User: The target is a bacterial addiction module antitoxin: MANYKLVFRQSVAKDFRPIPNKDVTRILQRIEELQENPRPVGSEKLSGQERYRVRQGVYRIIYEVADELLIVTVVKVGHRKQVYKRS
The starting binder is a nanobody: QWQLVESGGGLVQAGGSLRLSCTASGFISGIGAMGWYRQTAGNEREWVAWITTTGFAIYADSVKGRFTISRDNAKNTVYLQMNSLKPEDTAVYYCAALRREPDSSKRKPYWGQGTPVTVSS

The predicted pose of the binder on its target:
């Protein structure tokens, strides 16, 4: 029975700072689901490289999946207008 | 199913430190992230910190740099080291835990009973 290890890029800690308290909990719950199913209903593959998006309200969670290693890496979290911007 | 038991609260002078602990007991399966909230009278519970099963921690801006969350997965225990305490940190501190399962975004966290912390000036 495969269960994915959940890993975060270090920069994601900063992504949570502007998020209202009640939304932080719901976003984290959605992220935790990825350990049981990294491609849930409503997930979207963003490129030919195993990078995906799931939604939580107005927020988006961008993550990568390495099936051979059973790892899900959270790459970015943010409001839908901001999550796709590159600095 | 799970019962969360906090300890370590109390009275401390400004600038002091406290360490809170919270242990999950009972039938324990599927524990995900664990964390801390706090609440003052007449206000909503405020998120303080979360830590995932792999040790990734996130903090509210008001406590970043002063508080450190950690966990011991073997003991199902989460800790909150609170340093440089201010009177504004006075609150009832609640332990929280998430269950890892499909559709968990619809579930409320499990909560402890709360442990009061008072920071005097």
């Amino acid at each position: 029975m495969a269960n994915y290890k959940l890993v975060f890029r270090q920069s994601v800690a900063k992504d949570f700072r502007p998020i209202p308290n009640k939304d932080v909990t719901r976003i984290l719950q959605r992220i935790e689901e990825l350990q049981e199913n990294p491609r849930p209903v409503g997930s979207e593959k963003l490129s030919g490289q195993e990078r995906y998006r799931v939604r939580q309200g107005v927020y988006r969670i961008i993550y990568e999946v390495a099936d051979e290693l059973l790892i899900v890496t959270v790459v970015k979290v943010g409001h839908r207008k901001q999550v796709y911007k590159r600095s | 199913q799970w019962q969360l038991v906090e300890s370590g609260g109390g009275l401390v002078q400004a600038g002091g430190s406290l360490r809170l602990s919270c242990t999950a007991s009972g039938f324990i399966s599927g524990i995900g992230a664990m964390g801390w909230y706090r609440q003052t009278a007449g206000n909503e519970r405020e998120w303080v910190a979360w830590i995932t099963t792999t040790g990734f921690a996130i903090y509210a801006d008001s406590v970043k740099g002063r508080f450190t969350i950690s966990r011991d997965n073997a003991k199902n225990t989460v800790y909150l080291q609170m340093n440089s305490l201010k009177p504004e940190d006075t609150a009832v501190y609640y332990c929280a835990a998430l269950r890892r399962e499909p559709d968990s975004s619809k579930r409320k966290p499990y909560w402890g009973q709360g442990t009061p912390v008072t920071v005097s000036s």
Where do they meet?

Reply: Mostly along the target's helices. Numbering each chain sequentially, the binder's CDR2 residues Thr52, Phe56 and Ile58 cover a hydrophobic patch of target Phe8, Val12, Ala13 and Phe16. Binder Ala33, Trp50 and Leu98 gather around target Leu28, while the CDR3 backbone hydrogen-bonds to target Gln29 and Glu33. All structures and mutation outcomes here come from computed predictions, not measurements.

User: What does p.Thr54Ile + p.Leu98Phe + p.Arg100Gln do to the binder?

Reply: This mutant scores below the starting design, which remains the running best. Ile54 has no hydroxyl, and the hydrogen bond to target Leu6's backbone disappears. Phe98 trades target Leu28 for Thr25, and Gln100 only grazes target Gln35. Any of these losses could contribute.

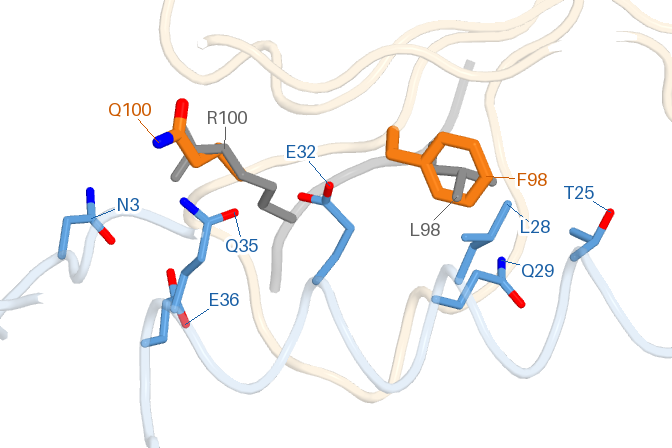
Mutations p.Leu98Phe + p.Arg100Gln near target Thr25, Leu28 and Gln35, with old side chains gray, new ones orange and target residues blue. Throughout, dashed lines are the polar contacts of just the one model drawn; the text goes by what most predictions agree on, which may be fewer bonds.

User: And p.Leu98Arg + p.Arg100Lys + p.Ser104Val?

Reply: It scores far below the running best, with no reliable placement on the target. Putting a charge where Leu98 meets the target's hydrophobic Leu28 may be costly.

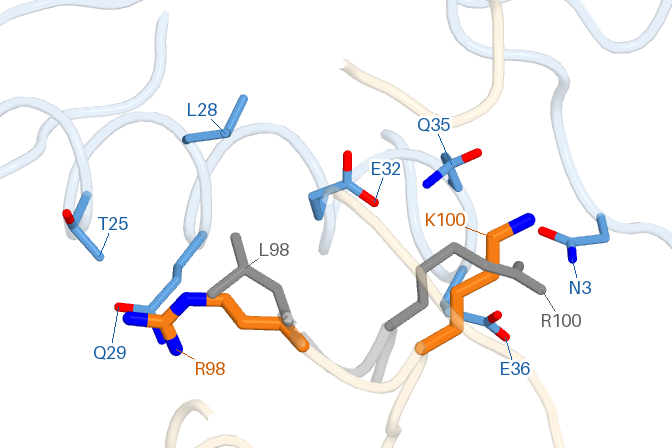
Mutations p.Leu98Arg + p.Arg100Lys, overlaid on the earlier pose near target Leu28 and Gln35.

User: What about p.Trp50Leu + p.Ser104Ala + p.Ser105Asp?

Reply: That scores below the running best. Leu50 still touches target Leu28 but offers less surface than tryptophan, and the serines' hydrogen bonds to target Gln29 and Glu33 vanish. New salt bridges, from binder Asp61 and Arg107 to target Arg17 and Glu33 respectively, apparently cannot compensate.

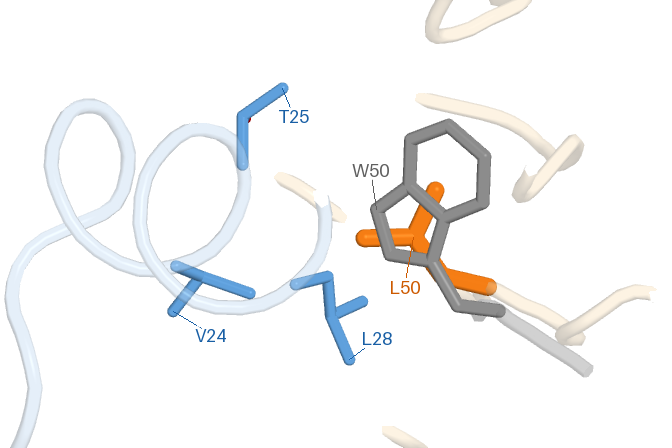
Mutation p.Trp50Leu beside target Val24, Thr25 and Leu28.

User: How does p.Asp103Ala + p.Ser105Asp + p.Lys108Glu fare?

Reply: It scores about level with the running best and is not kept. Ala103 removes a negative charge near target Glu33, but none of the new residues holds a steady contact. Binder Arg99 and Pro102 engage target Gln29 and Glu33, perhaps offsetting the loop's lost hydrogen bonds.

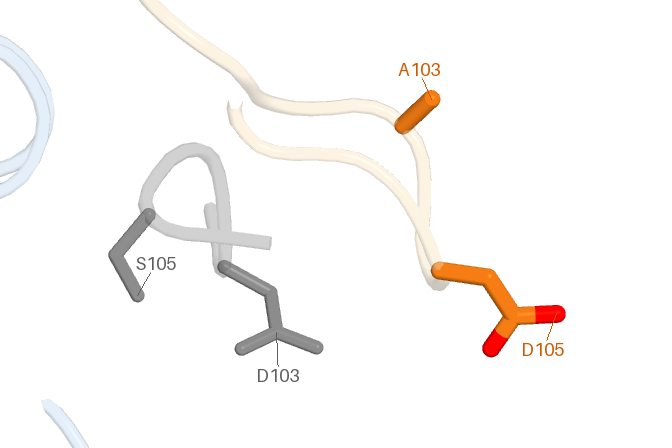
Mutations p.Asp103Ala + p.Ser105Asp, with the old binder overlaid on the new pose.

User: And p.Leu98Pro + p.Asp103Ser + p.Ser104Leu?

Reply: It scores roughly the same, so the running best stands. The binder shifts, Pro98 meets target Glu32 instead of Leu28 and Gln29, and binder positions 103 and 104 disengage. New packing of binder Trp47 on target Leu28 and binder Trp50 on target Phe8 may balance this.

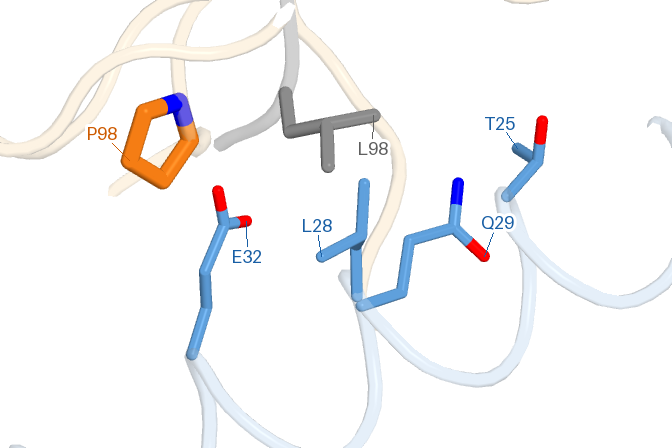
Mutation p.Leu98Pro near target Leu28, Gln29 and Glu32.

User: What happens with p.Ile58Thr + p.Asp103Pro?

Reply: The mutant scores far below the running best, and its pose is uncertain. Polar threonine may suit target Ala13 and Phe16 less than isoleucine does, or proline may distort the loop by target Glu33.

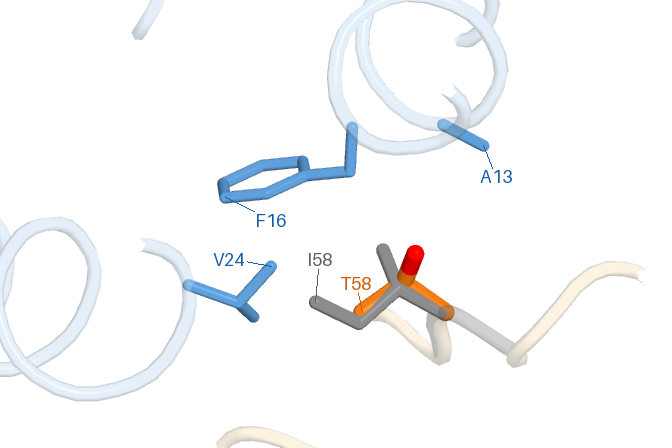
Mutation p.Ile58Thr, overlaid on the earlier pose near target Ala13 and Phe16.

User: How about p.Thr52Lys + p.Phe56Ile?

Reply: This pair scores far below the running best and yields no dependable pose. Both original residues rest against target Phe8, so adding a charge and removing an aromatic ring plausibly disrupts that patch.

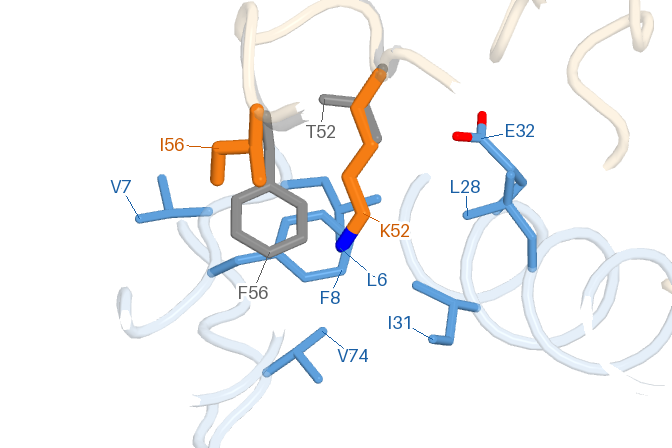
Mutations p.Thr52Lys + p.Phe56Ile, overlaid on the earlier pose near target Phe8 and Leu28.

User: And p.Thr52Pro + p.Arg107Glu?

Reply: It scores below the running best, with its placement unresolved. Proline could bend the binder's backbone beside target Phe8, while Glu107 brings negative charge to a loop facing acidic target residues.

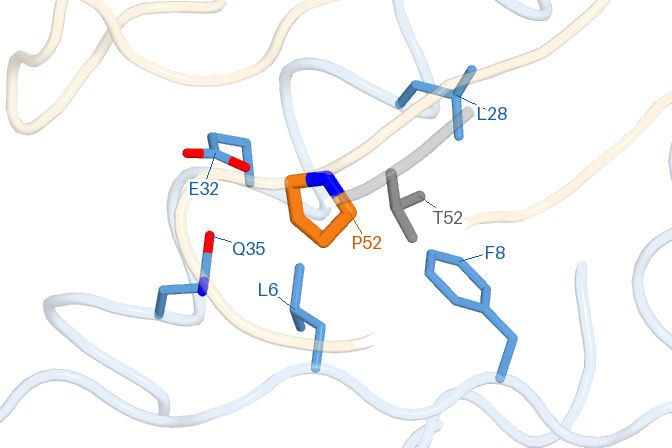
Mutation p.Thr52Pro near target Leu6, Phe8 and Leu28.

User: What does p.Trp50Val + p.Ser104Tyr give?

Reply: A mutant that scores far below the running best. Its contacts cannot be trusted, but valine may be too short to cover target Leu28, and tyrosine may disturb the serine's bonds to target Gln29 and Glu33.

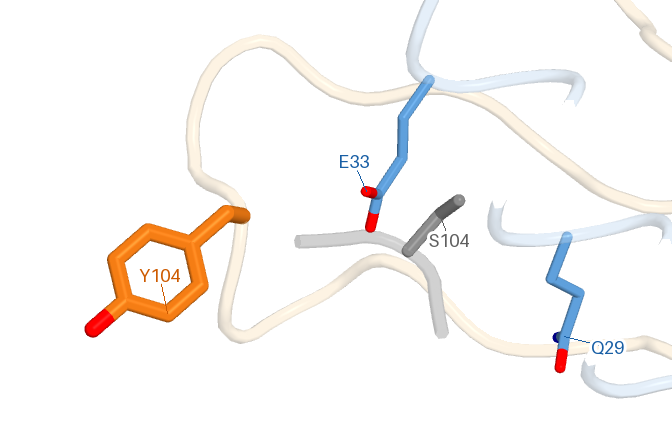
Mutation p.Ser104Tyr, overlaid on the earlier pose near target Gln29 and Glu33.

User: And p.Trp50Gln + p.Leu98Tyr?

Reply: This also scores far below the running best, without a clear pose. Two hydrophobic neighbors of target Leu28 become more polar at once, a possible cause.

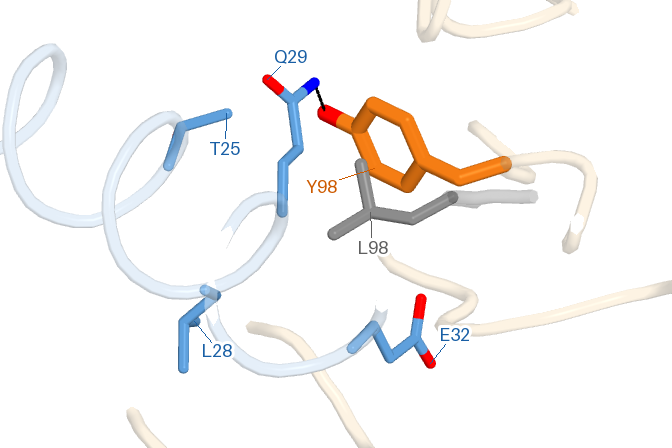
Mutation p.Leu98Tyr near target Leu28 and Gln29.

User: What about p.Thr52Glu + p.Leu98Ile + p.Ser104Gly?

Reply: Together they score far below the running best, and no firm arrangement emerges. A charge beside target Phe8, altered branching beside target Leu28 and a floppier loop are all candidate explanations.

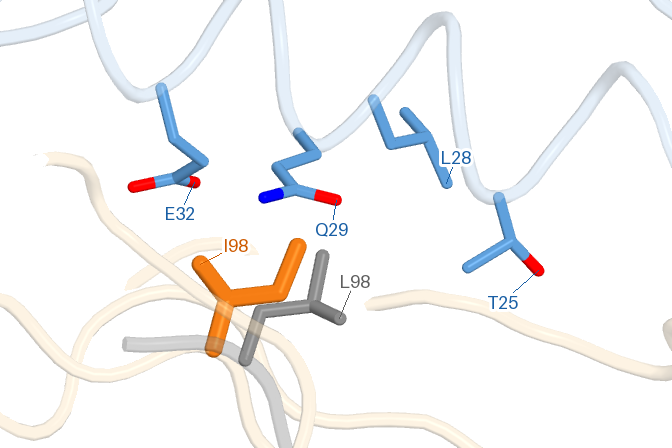
Mutation p.Leu98Ile near target Leu28 and Gln29.

User: How does p.Phe56Trp + p.Leu98Ile + p.Asp103Glu compare?

Reply: It scores below the running best and cannot be placed reliably. Each mutation preserves chemical class, which suggests that shape matters too, perhaps where Phe56 fits against target Phe8, Val12 and Ala13.

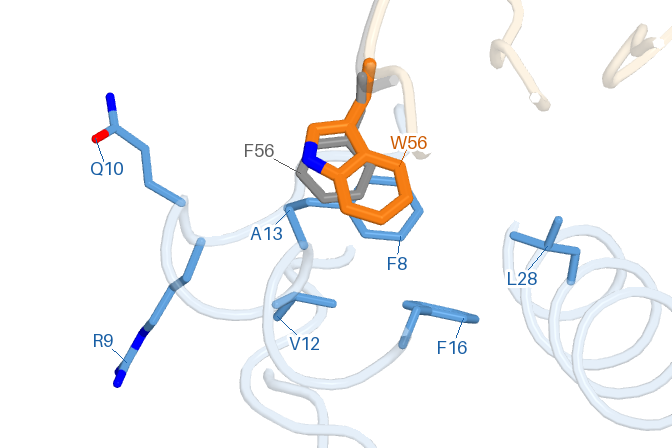
Mutation p.Phe56Trp near target Phe8, Val12 and Ala13.

User: And p.Thr52Ile + p.Asp103Tyr + p.Ser105Glu?

Reply: That combination scores far below the running best. The original residues touch target Phe8 and Glu33, but the new pose is too uncertain for contacts to explain the drop.

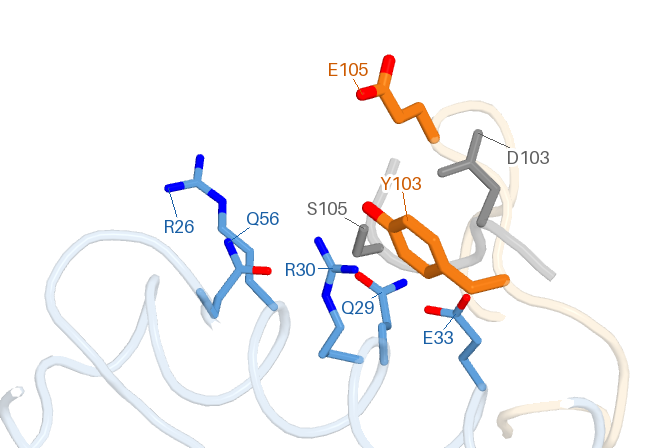
Mutations p.Asp103Tyr + p.Ser105Glu near target Gln29, Arg30 and Glu33.

User: What comes of p.Trp50Met + p.Thr54Leu + p.Ser104His?

Reply: It scores far below the running best, lacking a trustworthy pose. Removing both the ring against target Leu28 and the hydroxyl by target Leu6 may be responsible, though His104 could contribute.

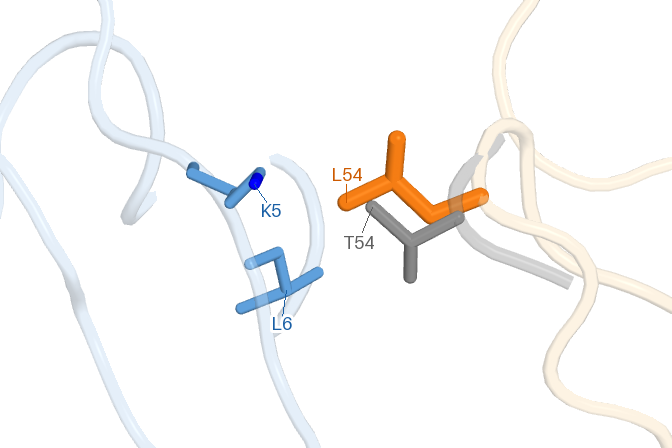
Mutation p.Thr54Leu beside target Lys5 and Leu6.

User: And p.Ala33Ser + p.Lys106Ser + p.Arg107Tyr?

Reply: This mutant scores far above the running best and replaces it, so all three mutations carry forward. Where Ala33 touches target Leu28, Ser33 hydrogen-bonds to target Glu32 through both backbone and side chain. Tyr107 keeps the backbone bond to target Gln29 and adds one to Glu33, while lying against target Glu32 and Glu33 and hydrogen-bonding to Glu36. Ser106, replacing a lysine with no steady contact, merely brushes target Glu33.

Elsewhere, binder Arg100 and Ser105 now touch target Glu36, and binder Asp61 forms a salt bridge with target Arg17. Hydroxyls are good hydrogen-bond donors to glutamates, so Ser33 and Tyr107 look helpful, but neither is tested alone.

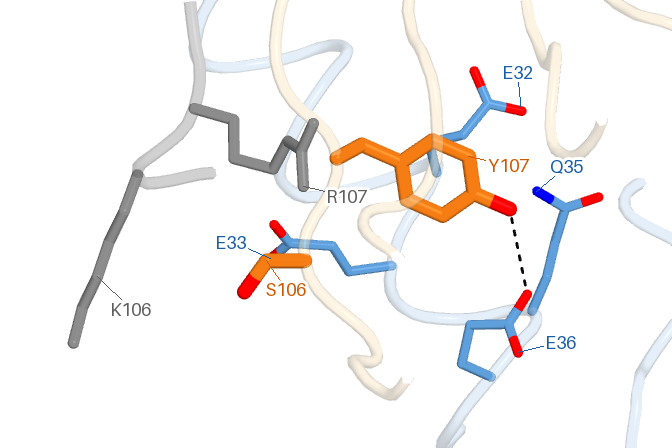
Mutations p.Lys106Ser + p.Arg107Tyr near target Glu32, Glu33 and Glu36, with the old binder overlaid on the new pose.

User: What about p.Ser105Gly + p.Pro109Leu?

Reply: It scores above the running best, and both mutations are kept. Gly105 has less contact with target Glu36 than serine does, and Leu109, like the proline, only skims target Thr25. The benefit may be indirect, through the loop settling differently: binder Tyr107 gains a hydrogen bond to target Gln35, and binder Tyr37 packs against target Thr25. Bonds to target Leu6 and Glu33 are lost, however, as is Leu98's contact with target Leu28, so the explanation is incomplete.

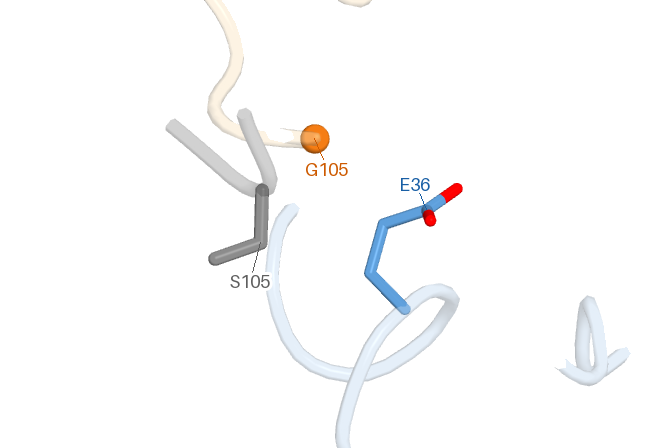
Mutation p.Ser105Gly beside target Glu36.

User: How does p.Ser33Tyr + p.Arg100Asn fare?

Reply: It scores far below the new running best, with no reliable pose. Tyrosine may be too bulky to reproduce serine's bonds to target Glu32, and neutral asparagine cannot make the salt bridge that Arg100 now forms with target Glu36.

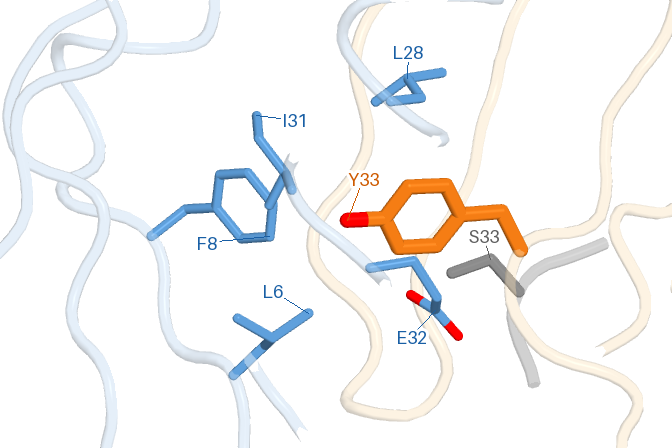
Mutation p.Ser33Tyr near target Phe8, Leu28 and Glu32.

User: And p.Ser33Tyr + p.Trp50Met?

Reply: The pair scores far below the running best. Tyr33 touches target Leu28 and Glu32 without serine's hydrogen bonds, while Met50 still reaches target Leu28. Binder Tyr107 loses its bonds to target Gln29 and Gln35, gaining one to the backbone of target Glu32. Packing alone seems a poor substitute for that polar network, though losing tryptophan may also matter.

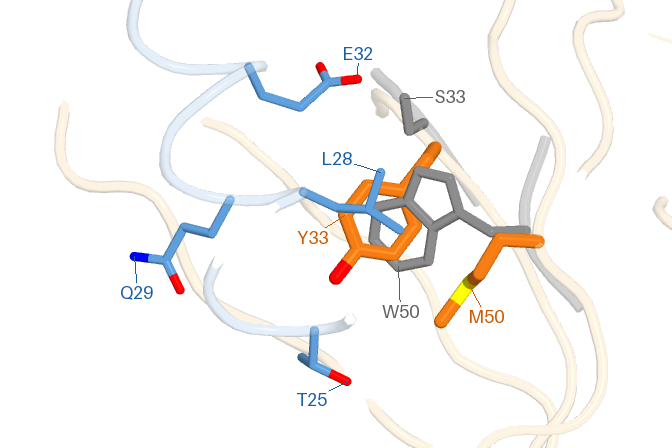
Mutations p.Ser33Tyr + p.Trp50Met near target Leu28, Gln29 and Glu32.

User: Which design is best overall?

Reply: The one carrying p.Ala33Ser + p.Ser105Gly + p.Lys106Ser + p.Arg107Tyr + p.Pro109Leu, which scores far above the start and has a confidently predicted interface.
Its sequence is: QWQLVESGGGLVQAGGSLRLSCTASGFISGIGSMGWYRQTAGNEREWVAWITTTGFAIYADSVKGRFTISRDNAKNTVYLQMNSLKPEDTAVYYCAALRREPDSGSYKLYWGQGTPVTVSS

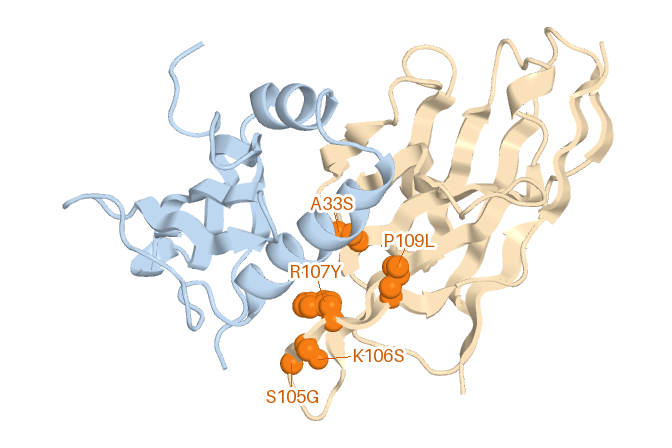
The final complex, with the target pale blue, the binder pale orange and side chains that differ from the start as orange spheres.

User: What does this target want from a binder?

Reply: The predictions favor close hydrophobic packing next to a hydrogen-bonded edge. For packing, keep binder Trp50 on target Leu28, compact Thr52 on target Phe8, and aromatic Phe56 and aliphatic Ile58 across target Phe8, Val12, Ala13 and Phe16. The binder's framework aromatics Tyr37 and Trp47, never varied here, cover target Asn21, Val24 and Thr25.

Along the target's acidic helix, the predictions favor hydrogen-bond donors: small Ser33 for target Glu32, positive Arg100 for target Glu36, and Tyr107, which lies over target Glu32 and Glu33 while bonding to Gln29 and Gln35. Binder positions 103 to 106 appear more adaptable.

They disfavor shrinking Trp50, replacing Thr52 or Phe56, and putting a bulky ring at binder position 33. Every mutant combines several mutations, so these preferences for individual positions remain inferences.